Client: My target is an AsnC/Lrp ligand binding domain-containing transcription regulator. The site spans strands and neighbouring helices and loops, mixing nonpolar and charged side chains.

The target sequence is: MNKVARGKRRWVGLTLVSETSSRSDCEEIFAELLRGIEWKLYDFVVEDGGLIKAIVRVGLSDWEEAIGRLNSHEFCETVTTSGKIRLVRGRLGISRPPRRS

My starting minibinder, 89 residues long, is: QPPPKSKRFNADAFLEALRENGGPPELYAKMLAQEMGAADEDEDENGGLSPEDLARFERFMQAYAREQERRRLERFRRWRARRRARRAQ

Co-folded model of the target and the binder:
Amino acid sequence: MNKVARGKRRWVGLTLVSETSSRSDCEEIFAELLRGIEWKLYDFVVEDGGLIKAIVRVGLSDWEEAIGRLNSHEFCETVTTSGKIRLVRGRLGISRPPRRS
Amino acid sequence: QPPPKSKRFNADAFLEALRENGGPPELYAKMLAQEMGAADEDEDENGGLSPEDLARFERFMQAYAREQERRRLERFRRWRARRRARRAQ
């Protein structure tokens, strides 16, 4: 679906390093960092060594503030943003498994 | 290096990496504007770039992301080692 100009969104690709790997733990971190901003976690991939790759969607009007907050956490850093989540996935190295059907 | 204040994207590190990979300056300017959110999503899919230039930029972005990932893990491992050393004392 095409977005209308005033409702544009940004997908933020980030990495988080953590001793705990659950999606809900990471959502708690994002909820604290992004308090007051509408956001949604899309991709969540846990890799070896405590590395987490994630993609968070935010609104266009909030994305600069969201980036600053995400980068304020010692173990969370943003990598790239795009209006196309496919580009963010490619840049983070998030591959989809082949579909059987 | 400490990140620029209130920046979502480390432009200095990006520029340095692009210079090392030999990308054309106009490609860099367009790509940086897109990364910083200056371009509208409703523009053409390529942002005015040829498919070849877009592929080159995407390969660079992937390499940049892998390097940032490596540095992040290294920092985290050092932090954990310091924490363990303090607890052993």

Consultant: The binder mainly uses its third helix, which runs from target Arg91 past Glu77 to Val17 and Glu19. Every structure and change in binding here is a prediction, not a measurement. Each design builds on the best so far, the incumbent, and is compared with it.

Client: What does R8N+E35Q+Q68R+R72L do?

Consultant: It is far superior by the score and becomes the incumbent. In helix 3, Leu72 trades arginine's salt bridge to target Glu77 for packing against target Thr15, Leu16, Val17 and Phe75, while Arg68 takes over the bridge. That plausibly suits both the nonpolar patch and the acid, though no replacement is isolated. Asn8 loses its hold on target Ile67 and Thr78; Gln35 keeps only a hydrogen bond to target Thr80.

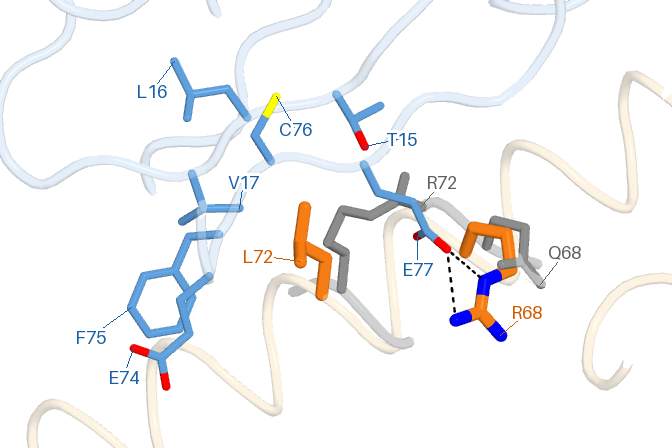
R72L and Q68R beside target Thr15, Val17, Phe75 and Glu77, with old side chains gray, new ones orange and target residues blue. Here and below, any dashes link polar atoms that lie close in one sampled model; the discussion ignores those that don't recur across predictions.

Client: And K7Y+N10Y, in the binder's opening loop?

Consultant: The modelled interaction is about the same, so the incumbent stays. Lys7's contacts with target Gly68 and Asn71 disappear and neither tyrosine finds a steady partner, suggesting these positions contribute little in this pose.

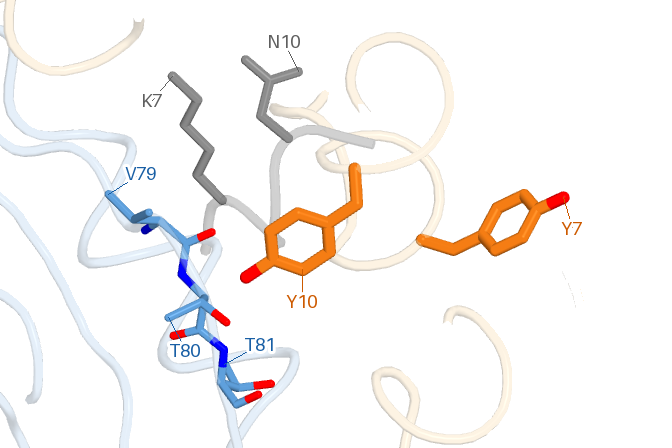
K7Y and N10Y near target Val79, Thr80 and Thr81, with the old binder overlaid on the new pose.

Client: How about F57Y+Y64W+E69V+W79V?

Consultant: This design is far inferior by the score. Along helix 3, Val69 forfeits the salt bridge to target Lys53, Trp64 only grazes target Val79, and the binder's Val79 loses tryptophan's packing on target Phe75. The pose shifts, and these losses may share the blame.

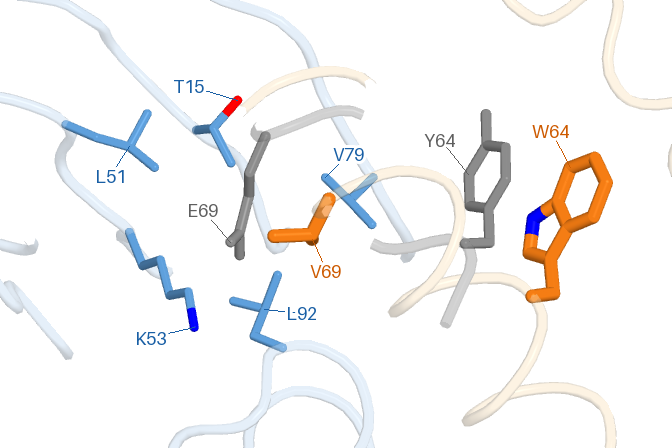
E69V and Y64W with target Thr15, Leu51, Lys53 and Val79.

Client: What happens with E58R+F76R?

Consultant: The modelled interaction gets much weaker, and no reliable pose emerges. In the incumbent, Glu58 pairs with target Arg91, and Phe76 covers target Val17, Ser18, Glu19 and Phe75. Either reversing the charge or putting a charge on that partly nonpolar patch could be responsible.

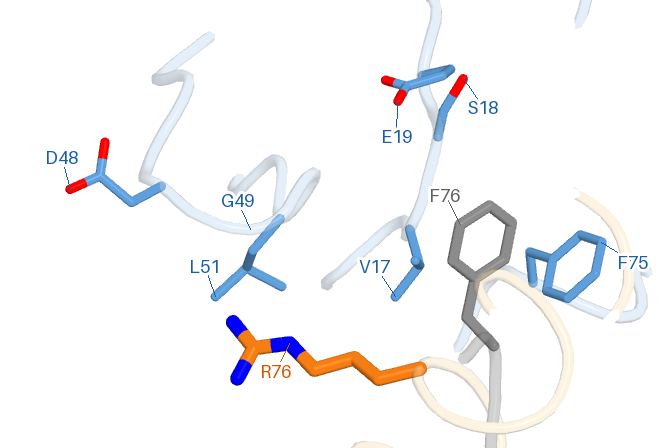
F76R with target Val17, Ser18, Glu19 and Phe75.

Client: And K5T+E69K?

Consultant: It is about level by the score. Position 69 swaps a salt bridge with target Lys53 for one with target Glu47, still touching target Thr15 and Leu51. Either charge meets one attractive and one repulsive neighbour, which may explain the tie.

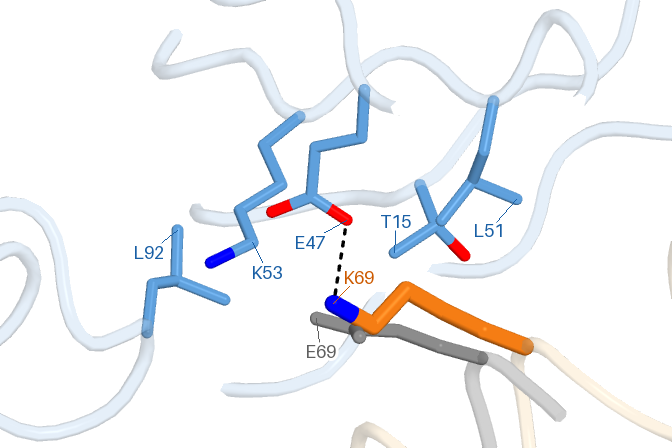
E69K among target Thr15, Glu47, Leu51 and Lys53.

Client: What about F9V+D42A+D44E+E58R?

Consultant: The modelled interaction hardly changes. The three loop positions have little contact to lose. Arg58 gives up the bridge to target Arg91 and rests against target Gly90. Since E58R is tolerated here, F76R looks the likelier culprit in the earlier pair.

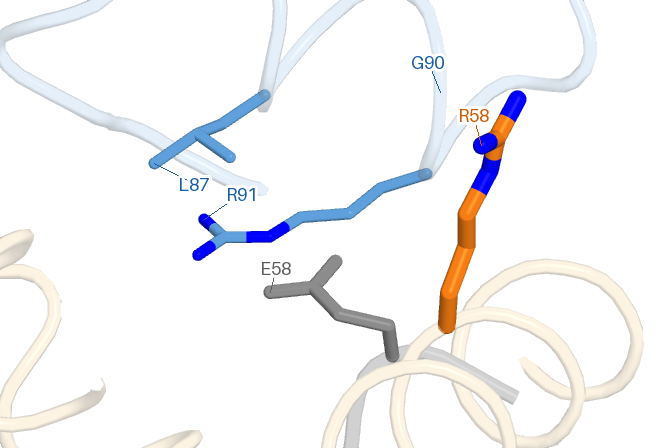
E58R near target Leu87, Gly90 and Arg91.

Client: How does K7E+D44N fare?

Consultant: By the score, it roughly ties. Glu7 drops lysine's contacts with target Gly68 and Asn71, and position 44 stays unengaged. Again, Lys7 seems dispensable in this incumbent.

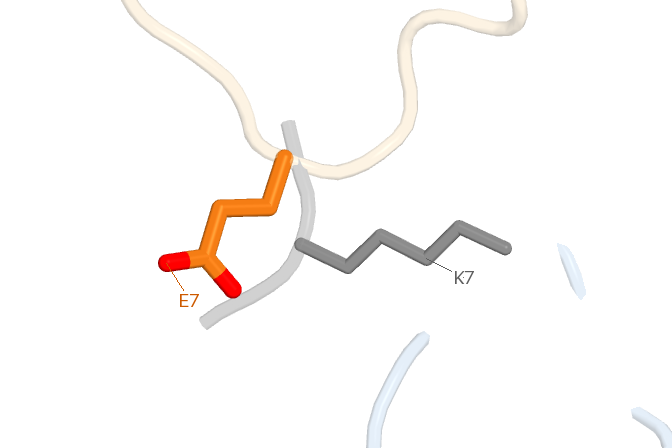
K7E with the old binder overlaid on the new pose and no target residue near enough to draw.

Client: And F9A+D42Y+Q62A+L72I?

Consultant: The modelled interaction holds steady. Ile72 still meets target Val17 and Phe75, exchanging target Thr15 and Leu16 for Cys76, so another branched nonpolar side chain apparently serves. Ala62 loses a hydrogen bond to target Gly90's backbone without evident cost.

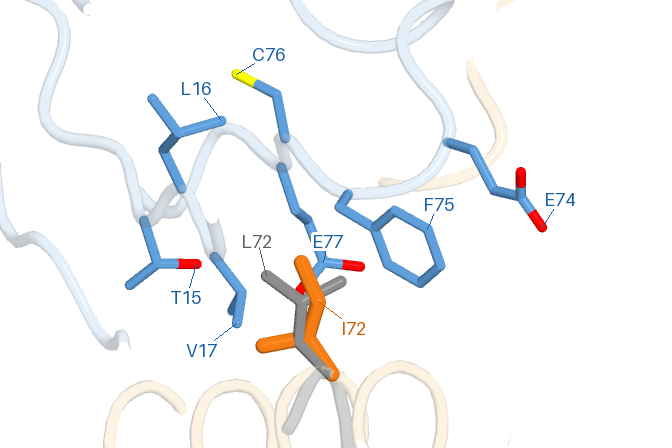
L72I against target Val17, Phe75 and Cys76.

Client: What comes of E41I+E58Q+A65Y+R83E?

Consultant: Little change by the score, so the incumbent remains. Salt bridges from binder positions 41, 58 and 83 to target Arg10, Arg91 and Glu19 vanish. Perhaps in compensation, Tyr65 lies against target Val79 and Arg91, and binder Glu43 and Glu45 pair with target Arg10 and Arg86.

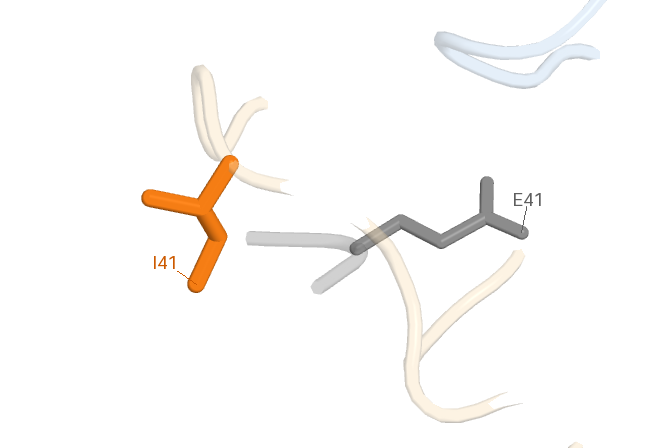
E41I with the old binder overlaid on the new pose and no target residue within drawing range.

Client: What about N8H+F76Y?

Consultant: The modelled interaction gets stronger, making this the incumbent. Where Asn8 only brushes target Asn71, His8 nestles against target Ile67, Thr78, Val79 and Thr80 and hydrogen-bonds to Thr78, as suits a polar ring. In the shifted pose, binder Lys7 bonds to the backbone of target Asn71, His73 and Cys76. Tyr76 retains target Val17 and Phe75. Loop anchoring is a plausible cause, but the two replacements are not separated.

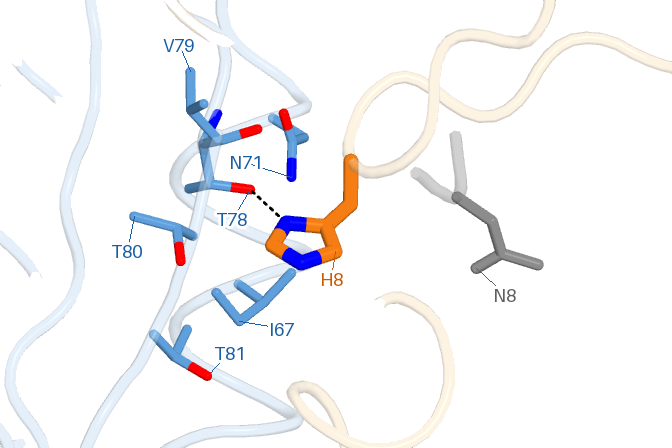
N8H beside target Ile67, Thr78, Val79 and Thr80, with the old binder overlaid on the new pose.

Client: And E43Q+Y64I+R66E+L73P?

Consultant: By the score it is far inferior, with no dependable pose. The incumbent's Tyr64 rests on target Val79, and its Leu73 on target Val17, Gly49 and Leu51. Proline lacks the backbone hydrogen a helix needs and may distort helix 3, though the other replacements could contribute.

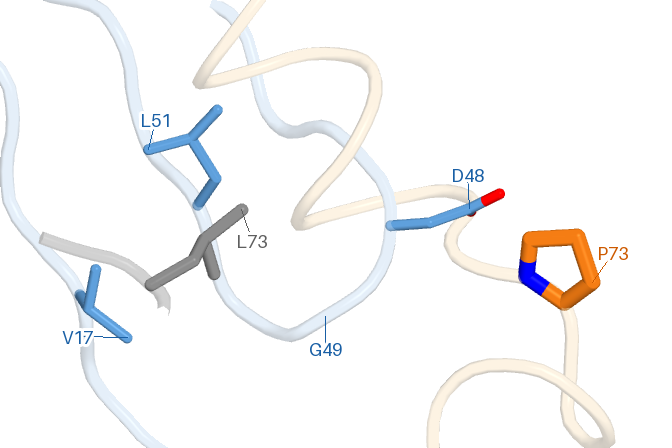
L73P overlaid on the earlier design's pose, near target Val17, Gly49 and Leu51.

Client: How does D42N+E43D+F57Y+L73I compare?

Consultant: The modelled interaction gets weaker. Asn42 loses the salt bridge to target Lys3. Ile73, branching closer to the backbone than leucine, keeps target Leu51 but misses Val17 and Gly49. Binder Lys7's bonds to the target backbone also go, leaving several possible causes.

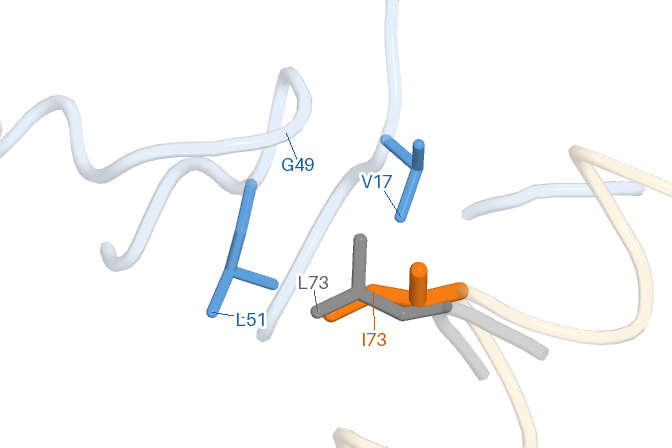
L73I with target Val17, Gly49 and Leu51.

Client: What about K7E+M36Q+M61F+Y76P?

Consultant: It is far inferior by the score and cannot be placed reliably. Glutamate cannot donate Lys7's hydrogen bonds, while Pro76 removes a ring from target Val17 and Phe75 and may disrupt the helix. Met61's packing on target Arg91 could suffer too.

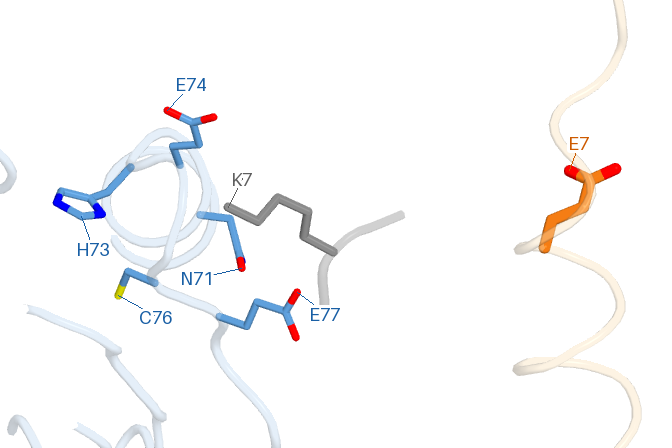
K7E overlaid on the earlier design's pose, near target Asn71, His73, Cys76 and Glu77.

Client: What does K7Y+N10Y do on this incumbent?

Consultant: Here the modelled interaction gets weaker. Tyr7 touches target Ile67, and Tyr10 target Asn71 and Glu77, but lysine's hydrogen bonds are gone and binder His8 loses contacts with target Ile67 and Thr78. The once neutral pair probably costs more now because it disturbs an anchored loop.

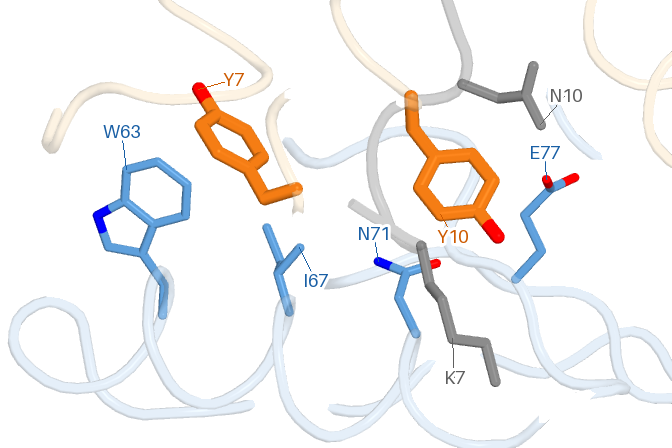
K7Y and N10Y near target Ile67, Asn71 and Glu77, with the old binder overlaid on the new pose.

Client: And H8N+A65L?

Consultant: That design is inferior by the score. Asn8 keeps none of histidine's contacts. Leu65 reaches target Val79, but binder Glu58 and Met61 lose contacts with target Arg91. This fits a role for His8 without isolating it.

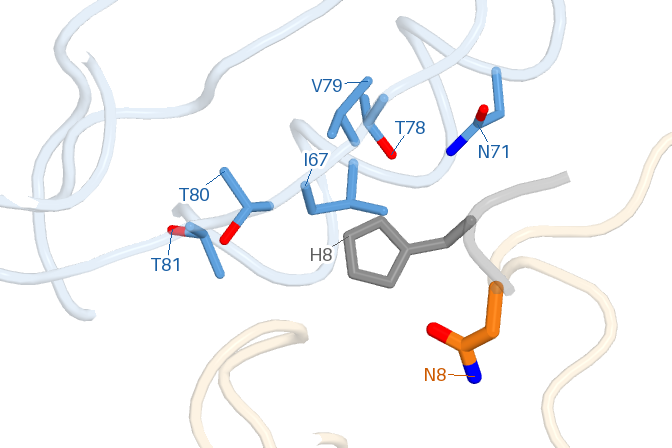
H8N beside target Ile67, Thr78, Val79 and Thr80.

Client: How about N10Y+M36Q?

Consultant: A weaker modelled interaction results. Both positions gain contacts: Tyr10 hydrogen-bonds to target Thr78, Val79 and Thr80, and Gln36 settles against target Trp63. However, the pose shifts and binder Lys7 leaves target His73, Cys76 and Glu77, which may outweigh those gains.

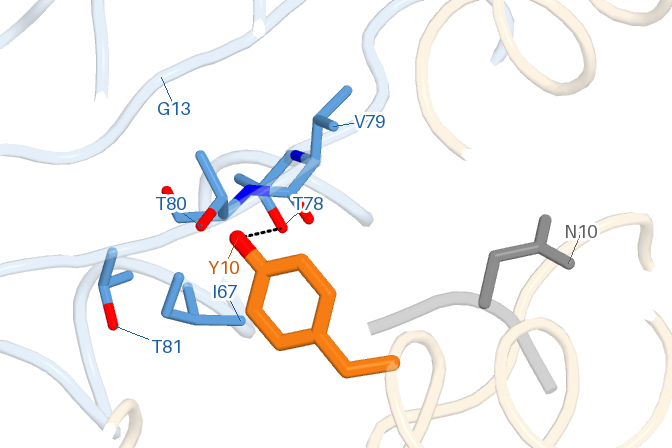
N10Y near target Thr78, Val79 and Thr80, with the old binder overlaid on the new pose.

Client: What follows from K7S+H8N+M61T+L73Y?

Consultant: The modelled interaction gets much weaker. Ser7 has no lasting contact, and Asn8 manages only a bond to target Gly68's backbone. Thr61 still meets target Arg91, while Tyr73 loses target Leu51. Removing both loop anchors probably contributes.

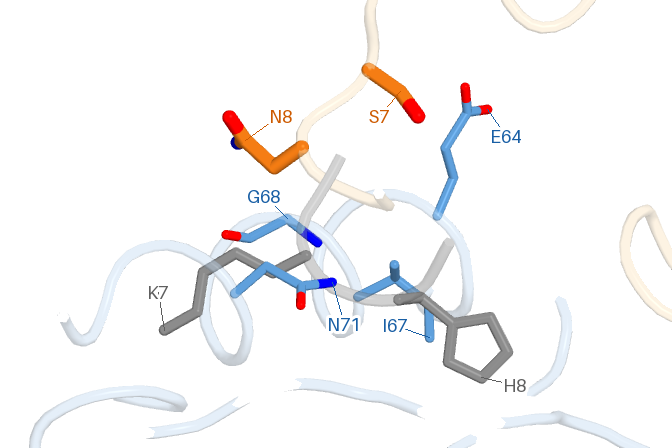
H8N and K7S near target Ile67, Gly68 and Asn71, with the old binder overlaid on the new pose.

Client: And M36A+L73I?

Consultant: It is inferior by the score. Position 36 only skims target Trp63 either way. Ile73 again loses target Val17 and Gly49, and binder Lys7 again loses bonds. The repetition suggests leucine fits better, though L73I never appears alone.

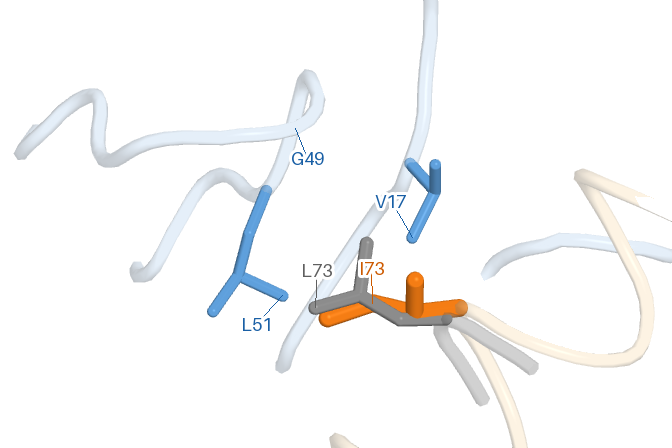
L73I beside target Val17, Gly49 and Leu51.

Client: Which design is best overall?

Consultant: The one carrying R8H+E35Q+Q68R+R72L+F76Y relative to the start. It is far superior to that design by the score, and its interface is confidently predicted.

Its sequence is: QPPPKSKHFNADAFLEALRENGGPPELYAKMLAQQMGAADEDEDENGGLSPEDLARFERFMQAYARERERRLLERYRRWRARRRARRAQ

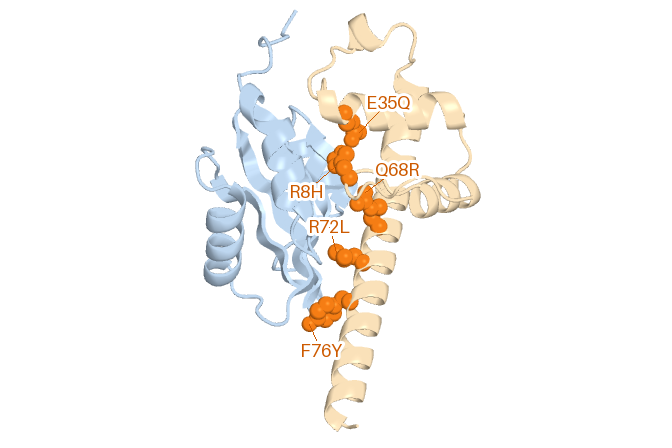
The whole final complex, with the target pale blue, the binder pale orange and side chains that differ from the start as orange spheres.

Client: So what does this target want from a binder?

Consultant: The predictions favor a nonpolar helix face over target Val17, Leu51 and Phe75: leucine or isoleucine at binder position 72, leucine at 73, and aromatic rings at 76 and 79. Around it, the best design pairs Arg68 and Arg75 with target Glu77, and Arg80 and Arg83 with target Glu19, while Tyr64 covers target Val79 and Met61 meets target Arg91. They also favor a loop anchored by His8 at target Thr78, with Lys7 donating hydrogen bonds to the target backbone. Charge at binder positions 58 and 69 appears more negotiable.

Judging from combined replacements, the predictions argue against proline in helix 3, arginine at binder position 76, isoleucine at 73, and loop replacements that gain contacts by dislodging the binder's Lys7 or His8.